Target, plasmid stabilization system protein from unclassified Olsenella: MTYRVLTTPAYEERFSTVLDYRLKYYGRRSAERLVSAQEKAQSLLGGTPFMGTSLVKADTAPEPGALRWVKVERYIAVYRAIEKDEAVVLLDLFHASENWRSRVAGYLRKE

Starting nanobody binder, numbered sequentially along the chain: EVQLVESGGGVVQPGGSLRLSCVASRITISSKLMAWYRQTPGNQRDWLATILPNGFAFYADSVKGRFTVSRDNAKNTVYLQMNSLRPEDTALYYCRDWRYSYWGQGTLVTVSS

Predicted complex (target, then binder):
């Protein structure tokens, strides 16, 4: 069974920004590797939606709908897998070297 | 409801060319990443090409130099120009709206002598 893999506007904007940066500073081949890596990650997530590392509050077991992340080259793709819809939703993208855990704090607040 | 309709497939001899079209309805694609894939029976879909809103494009190594993706935002359409076709290019070809991940019905390309 294969989940649909969707992106949010935030994810797409961040990904496009990274592509433009790579084109400007590192050339077409660098940008192509990122696109290829993104497509491979989406394929893997479609087939194994819970493969990503769970971002859970301390002392809790991960729920199916918990925030998860996977690495796409040097970037962290943050997502949720939604069982009811059989969908993976890619929420945001961060460089692995930035303080991305702090930046995802809003997604981790369970309202 | 969003629809993506692929067309332009057919039967062609090795070395031939085809131009595929993907027409979108109920969404405007001018601001979207669009991509082409192909699939053979029993296999997962293979990524071929991605095109940015500004027309800049990226390709899988297997088709680089032979395939060209382009867009015509006024016609809400993405194209895949396929040259130097080989039997291994025989597949069902799909386009995809990246943000909402909709798949069309696909268009069949058969490359045979």
């Amino acid at each position: 069974m294969t989940y649909r893999v969707l992106t949010t506007p935030a994810y797409e904007e961040r990904f496009s920004t990274v592509l433009d940066y790579r084109l400007k500073y590192y050339g077409r081949r660098s940008a192509e590797r990122l696109v290829s890596a993104q497509e491979k990650a989406q394929s893997l997530l479609g087939g194994t939606p819970f493969m990503g590392t769970s971002l859970v509050k301390a002392d809790t077991a991960p729920e199916p709908g918990a925030l998860r992340w996977v690495k796409v080259e040097r970037y962290i793709a943050v997502y949720r897998a939604i069982e009811k819809d059989e969908a993976v939703v890619l929420l945001d993208l961060f460089h692995a070297s930035e303080n991305w855990r702090s930046r995802v704090a809003g997604y981790l607040r369970k309202e | 409801e969003v629809q993506l309709v692929e067309s332009g497939g057919g039967v062609v001899q090795p070395g031939g060319s085809l131009r595929l079209s993907c027409v979108a309805s109920r969404i405007t694609i001018s601001s979207k990443l669009m991509a082409w894939y192909r699939q053979t029976p029993g296999n997962q879909r293979d990524w071929l090409a991605t095109i940015l809103p500004n027309g800049f494009a990226f390709y899988a190594d297997s088709v680089k130099g032979r395939f060209t993706v382009s867009r015509d935002n006024a016609k809400n359409t993405v194209y895949l120009q396929m040259n130097s076709l080989r039997p291994e290019d025989t597949a069902l070809y799909y386009c995809r709206d990246w943000r909402y991940s909709y798949w069309g019905q696909g268009t069949l390309v058969t490359v045979s002598s």

All structures and binding outcomes reported here were computed rather than measured.

## Mutant 1: Lys32→Arg

Binder Lys32, in CDR1, only grazed target Glu12. Its replacement with arginine greatly improved predicted target engagement, and the mutant became the reference, the design on which further replacements were made and judged. Arg32 was equally peripheral, although the backbone of binder Tyr59 gained a hydrogen bond to target Glu32. The local contacts did not explain so large a gain.

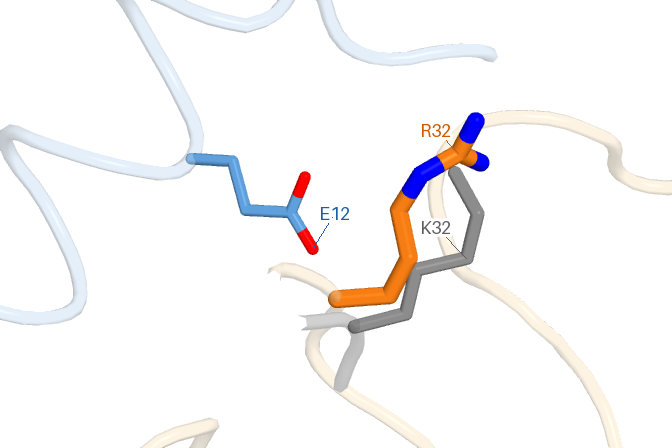
Lys32→Arg near target Glu12, with the old side chain in gray, the new one in orange and target residues in blue. Each close-up shows one of several predicted models, with close polar atoms joined by dashes; the description keeps to bonds found in a majority of the models.

## Mutant 2: Leu52→Ile/Ser101→Lys/Tyr102→Trp

In CDR2, Leu52 rested against target Leu19; in CDR3, Ser101 and Tyr102 hydrogen-bonded to the target's Val5 backbone and Arg4, respectively. Predicted affinity after these replacements stood far below that of the reference. Ile52 still met target Leu19, but Trp102 made no stable contact, and Lys101 gave up the backbone bond and placed a positive charge near target Arg4. Repulsion and lost hydrogen bonds probably both contributed.

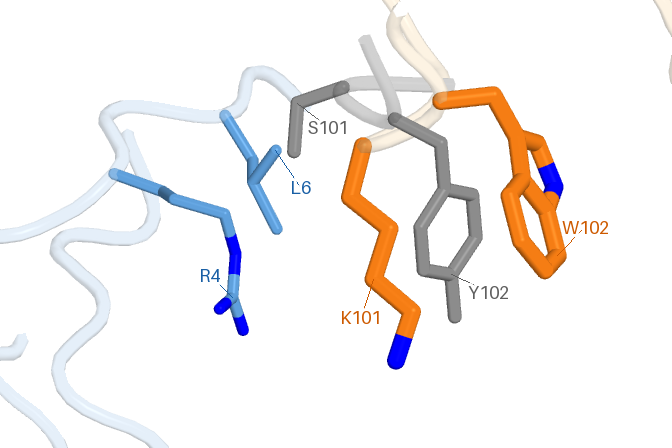
Ser101→Lys/Tyr102→Trp with target Arg4 and Leu6, the old binder superimposed on the new pose.

## Mutant 3: Leu52→Phe/Arg99→Asn

Binder Leu52 contacted target Leu19, while Arg99 in CDR3 lay against target Pro9 and formed a salt bridge with Glu12. Computed affinity was sharply reduced, and the reference was retained. Phe52 additionally reached target Phe15 and Val35, but the short, neutral Asn99 merely brushed target Leu6. Losing the salt bridge was a plausible cause, although neither replacement was tested alone.

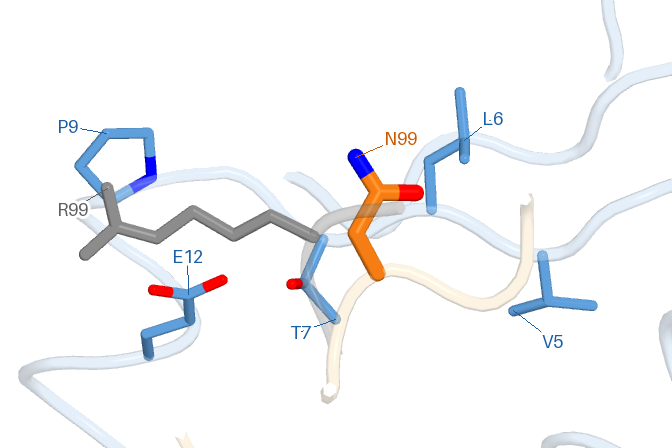
Arg99→Asn with target Leu6, Thr7, Pro9 and Glu12.

## Mutant 4: Ser101→Gly

Binder Ser101 hydrogen-bonded to the backbone of Val5 in a target strand. The glycine mutant was predicted to be a tighter binder and became the reference. Gly101 only skimmed that strand. At target Glu12, binder Trp98 gained packing and Arg99 a backbone hydrogen bond, while Leu33 lost its own; binder Tyr102 also lost its bond to target Arg4. The benefit may have come from CDR3 settling differently against the target helix.

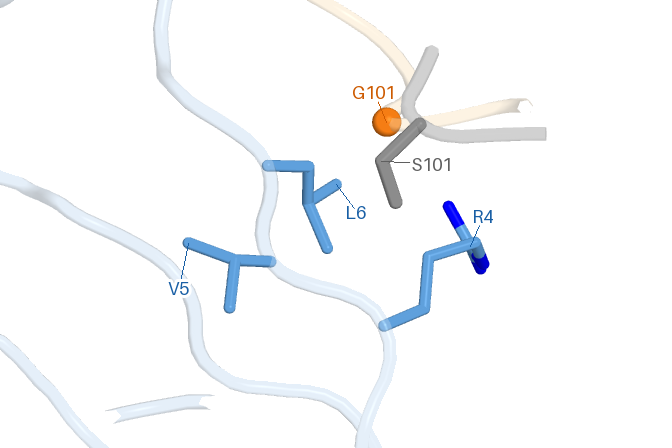
Ser101→Gly with target Arg4, Val5 and Leu6.

## Mutant 5: Trp98→Ala

Trp98 in CDR3 lay against target Glu12, Phe15 and Gln38, hydrogen-bonded to Glu39, and held Thr7 through its backbone. For the alanine mutant, predicted affinity declined, so tryptophan was kept. Ala98 preserved only the backbone pairing with target Thr7, suggesting that a methyl group could not supply the reach or polar contact of the indole.

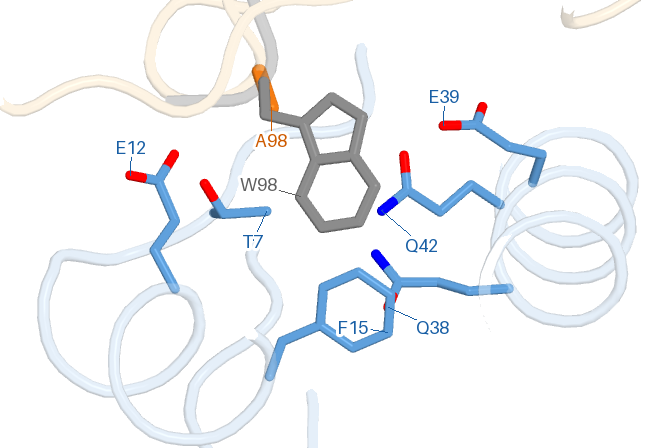
Trp98→Ala with target Thr7, Glu12, Phe15, Gln38 and Glu39.

## Mutant 6: Leu52→Phe/Arg99→Gln/Tyr100→Trp

Binder Leu52 touched target Leu19, Arg99 paired with target Glu12, and the backbone of Tyr100 in CDR3 bonded to target Arg4. As modelled, this mutant engaged the target far less strongly than the reference did. Gln99 and Trp100 maintained backbone hydrogen bonds, but the salt bridge disappeared, and Phe52 again extended to target Phe15 and Val35. As in mutant 3, the missing charge could not be separated from the added bulk at position 52.

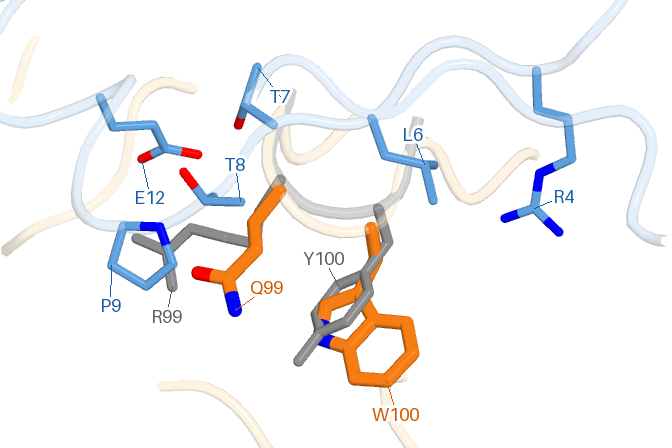
Arg99→Gln/Tyr100→Trp with target Arg4, Thr7, Pro9 and Glu12.

## Mutant 7: Ser31→Asp/Thr50→Trp

Ser31 in CDR1 made marginal contact with target Glu12, as did Thr50 in CDR2 with target Val35 and Glu39. The effect on predicted engagement was a large reduction, and neither replacement was kept. Trp50 contacted target Phe15, Val35, Gln38 and Glu39, but binder Trp98 lost its backbone pairing with target Thr7, and binder Tyr59 its bond to target Glu32. The bulky ring may have displaced the binder, although Asp31, which had no lasting contact, could also have contributed.

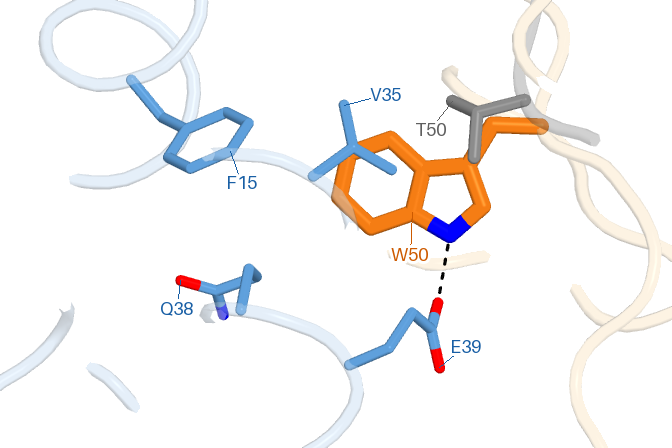
Thr50→Trp with target Phe15, Val35, Gln38 and Glu39.

## Mutant 8: Trp98→Tyr

Binder Trp98 packed among target Glu12, Phe15 and Gln38 and bonded to Thr7 and Glu39. With tyrosine there, computed affinity stood about level with that of the reference, which was retained. Tyr98 lost the packing but kept the hydrogen bonds, and binder Leu33 now reached target Phe15. An aromatic ring with a hydrogen-bond donor appeared to be an adequate substitute.

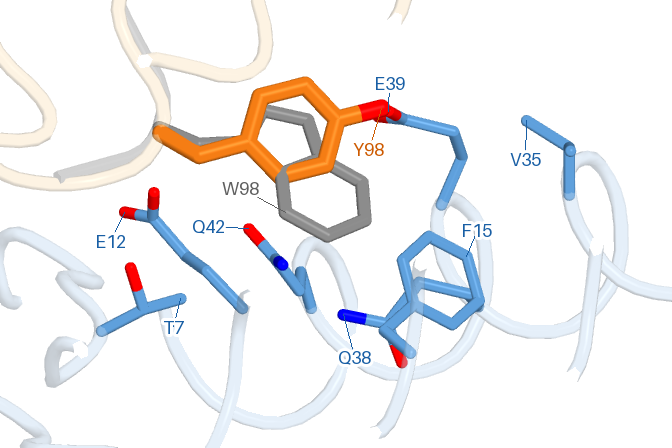
Trp98→Tyr with target Thr7, Glu12, Phe15, Gln38 and Glu39.

## Mutant 9: Tyr100→Phe

Binder Tyr100 hydrogen-bonded to target Arg4 through its backbone. Predicted affinity was essentially unchanged, and the replacement was not carried forward. Phe100 made the same bond, so the tyrosine hydroxyl was probably dispensable.

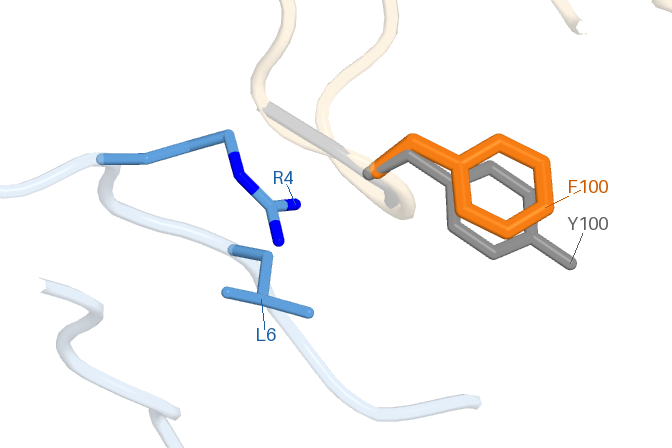
Tyr100→Phe with target Arg4 and Leu6.

## Mutant 10: Thr50→Lys

Binder Thr50 lightly touched target Val35 and Glu39. The lysine mutant was predicted to be a much looser binder than the reference. Lys50 formed a salt bridge with target Glu39, yet the same backbone bonds were lost as in mutant 7, along with the contact between binder Trp47 and target Ser36. Such similar effects from dissimilar side chains suggested that size at position 50 outweighed a favorable charge.

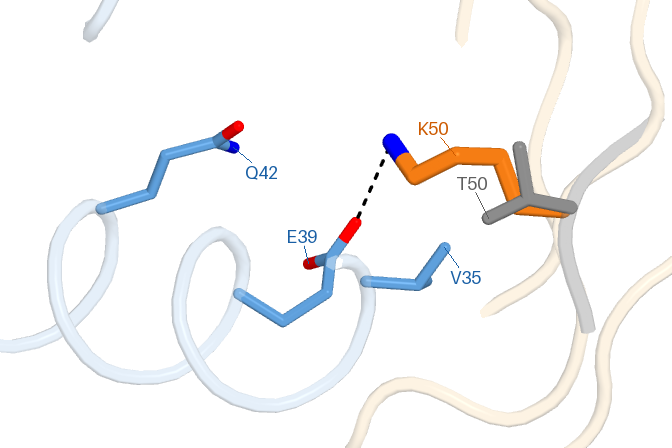
Thr50→Lys with target Val35, Glu39 and Gln42.

## Mutant 11: Phe58→Ile/Arg96→Gly

Phe58 in CDR2 covered target Leu19, Ala31, Glu32 and Val35, and Arg96 in CDR3 bonded to the target Val5 backbone. For this mutant, modelled affinity declined steeply, leaving the reference in place. Ile58 no longer reached target Leu19, Gly96 had no persistent contact, and binder Asp61 lay close to the like-charged target Glu32. Either the reduced hydrophobic packing or the lost link to the strand could have been responsible.

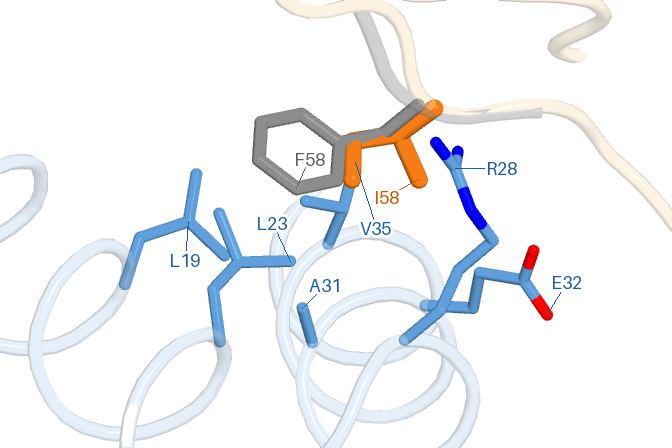
Phe58→Ile with target Leu19, Ala31, Glu32 and Val35.

## Mutant 12: Ala57→Lys/Arg96→Tyr

The backbone of Ala57 in CDR2 bonded to target Arg28, and binder Arg96 to the target Val5 backbone. The mutant was predicted to engage the target much less strongly than the reference did. Both bonds survived, but binder Tyr59 and Trp98 lost backbone bonding to target Glu32 and, in part, Thr7. The larger Lys57 or the rigid Tyr96 may have shifted the surrounding interface.

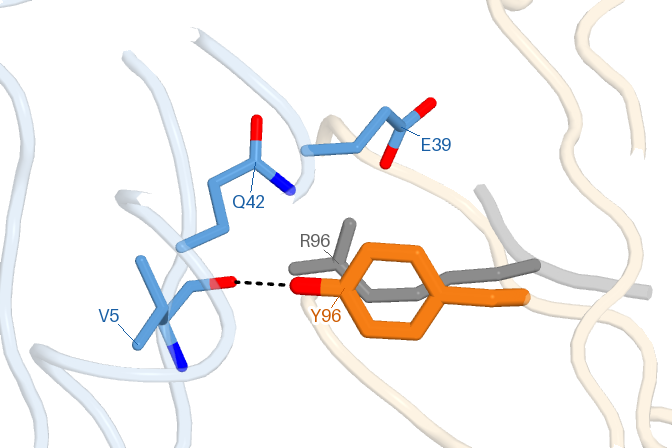
Arg96→Tyr with target Val5, Glu39 and Gln42.

## Mutant 13: Leu33→Ile/Ala57→Gly

Leu33 in CDR1 leaned on target Glu12, and binder Ala57 held target Arg28 through its backbone. Together the replacements improved predicted engagement, and the mutant became the reference. Ile33 added a backbone hydrogen bond to target Glu12, Gly57 kept its bond, and binder Thr50 settled against target Val35. A closer fit was the likely reason, but neither replacement could be credited individually.

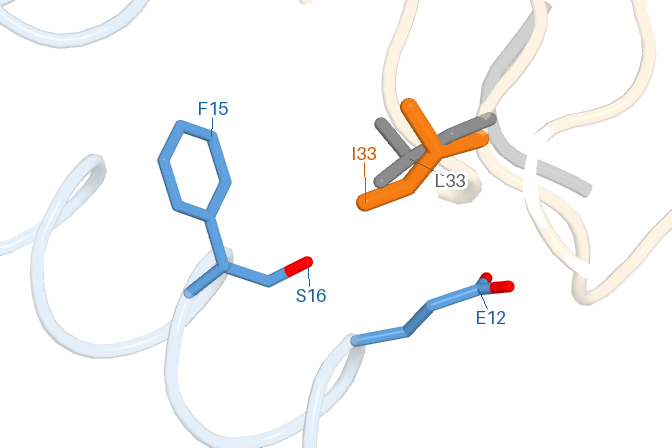
Leu33→Ile with target Glu12, Phe15 and Ser16.

## Mutant 14: Ile33→Leu/Trp98→Phe

Binder Ile33 bonded through its backbone to target Glu12, while Trp98 combined packing with hydrogen bonds to target Thr7 and Glu39. Computed affinity after the replacements stood below that of the reference, and neither was kept. Leu33 and Phe98 both lay against target Glu12 and Phe15, but those hydrogen bonds were gone. Nonpolar contact apparently did not compensate for their combined loss.

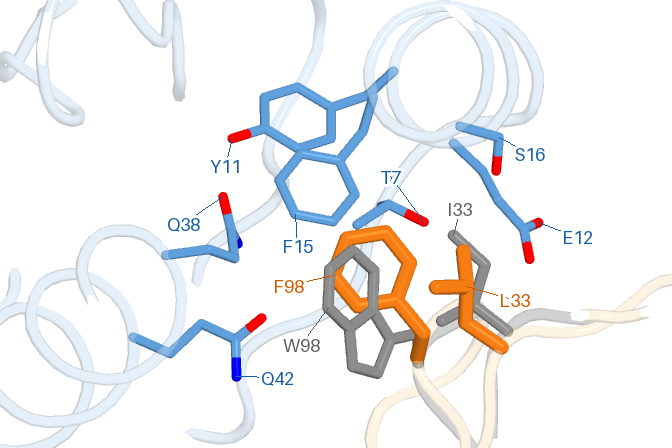
Ile33→Leu/Trp98→Phe with target Thr7, Tyr11, Glu12, Phe15 and Gln38.

## Mutant 15: Arg32→Ile/Phe56→Val/Phe58→Leu

Binder Arg32 grazed target Glu12. In CDR2, Phe56 rested on target Leu23, and Phe58 spanned target Leu19, Leu23, Ala31, Glu32 and Val35. Predicted affinity was improved, and all three replacements entered the reference. Ile32 and Val56 made only glancing contacts, and Leu58 retained target Leu19, Glu32 and Val35. These sparser contacts did not explain the gain. Binder Trp98 also lost its hydrogen bond to target Glu39, which therefore seemed nonessential.

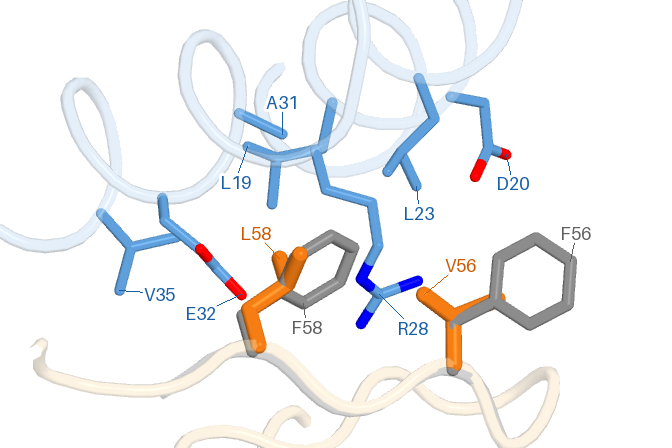
Phe56→Val/Phe58→Leu with target Leu19, Leu23, Ala31, Glu32 and Val35.

## Mutant 16: Tyr59→Leu/Gly101→Asp

The backbone of Tyr59 in CDR2 bonded to target Glu32, and binder Gly101 skimmed target Arg4, Val5 and Leu6. The mutant was predicted to bind about as tightly as the reference, which was retained. Leu59 preserved the backbone bond, while Asp101 lay against target Arg4 and bonded to the Val5 backbone. An acidic side chain probably suited this positive neighborhood better than the lysine of mutant 2.

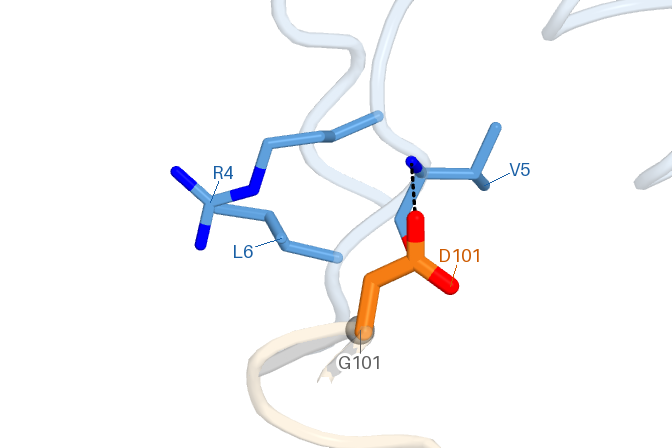
Gly101→Asp with target Arg4, Val5 and Leu6.

## Mutant 17: Leu58→Phe

Binder Leu58 contacted target Leu19, Glu32 and Val35. With phenylalanine restored, modelled affinity held roughly steady, and leucine was kept. The ring regained target Leu23 and Ala31 without evident benefit. Either hydrophobic residue thus appeared sufficient, and the gain in mutant 15 more likely arose at position 32, position 56 or both.

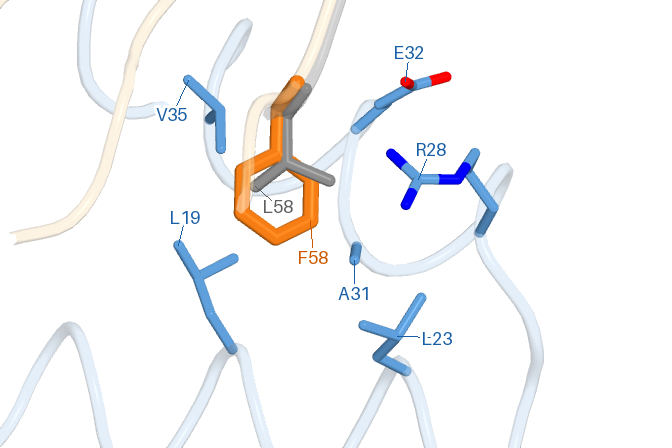
Leu58→Phe with target Leu19, Leu23, Ala31, Glu32 and Val35.

## Mutant 18: Thr50→Met/Leu58→Glu

Binder Thr50 and Leu58 both lay against target Val35, and Leu58 also met target Leu19 and Glu32. In the prediction, the mutant engaged the target far less strongly than the reference did. The binder adopted a different pose, with Met50 against target Leu23 and Glu58 lacking a stable partner. A carboxylate probably suited neither the hydrophobic patch nor target Glu32, and the longer methionine may have added crowding.

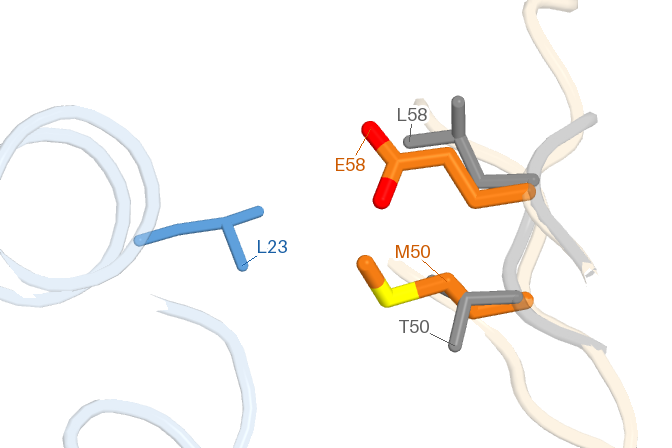
Thr50→Met/Leu58→Glu with target Leu23, the old binder superimposed on the new pose.

## Final design and target preferences

Mutant 15 was the best design overall, with predicted binding far stronger than that of the starting nanobody. It carried Lys32→Ile/Leu33→Ile/Phe56→Val/Ala57→Gly/Phe58→Leu/Ser101→Gly, and its interface was modelled with confidence.

Final sequence: EVQLVESGGGVVQPGGSLRLSCVASRITISSIIMAWYRQTPGNQRDWLATILPNGVGLYADSVKGRFTVSRDNAKNTVYLQMNSLRPEDTALYYCRDWRYGYWGQGTLVTVSS

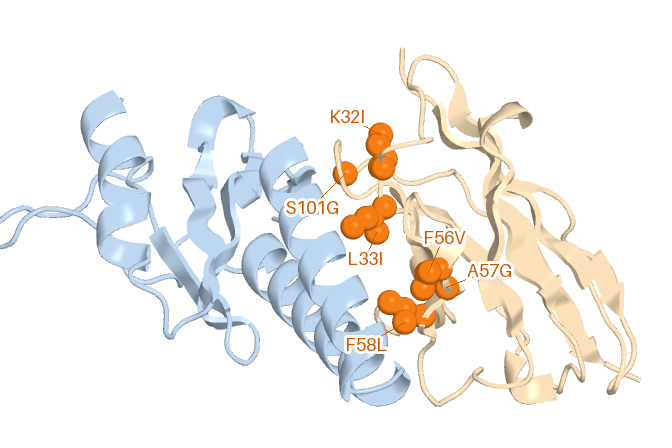
The final complex, with the target in pale blue, the binder in pale orange and side chains that differ from the start as orange spheres.

The predictions favored a CDR3 hydrogen-bonded along target Arg4 to Thr7 through binder Arg96 and the backbone of positions 98 to 100. Position 98 suited tryptophan or tyrosine, position 100 tyrosine or phenylalanine, and position 101 glycine, with aspartate apparently tolerated. The better designs all kept Arg96 and Arg99, the latter paired with target Glu12, although these arginines were replaced only in combinations.

Against the target helices, the predictions favored a small residue such as threonine at binder position 50, leucine at 52, and leucine or phenylalanine at 58, covering target Leu19 and Val35. Binder Ile33 and Gly57 were favorable as a pair, and the backbones of positions 33, 57 and 59 bonded to target Glu12, Arg28 and Glu32. Framework residues, never varied, completed the interface: Tyr37 and Trp47 near target Glu39, and Asp61 and Lys64 in salt bridges with target Arg29 and Glu32.

The predictions disfavored large side chains at binder position 50 and alanine at 98. Glutamate at 58, lysine at 101 and phenylalanine at 52 were also suspect, though seen only alongside other replacements. New side-chain contacts generally did not pay when they came at the expense of backbone hydrogen bonds.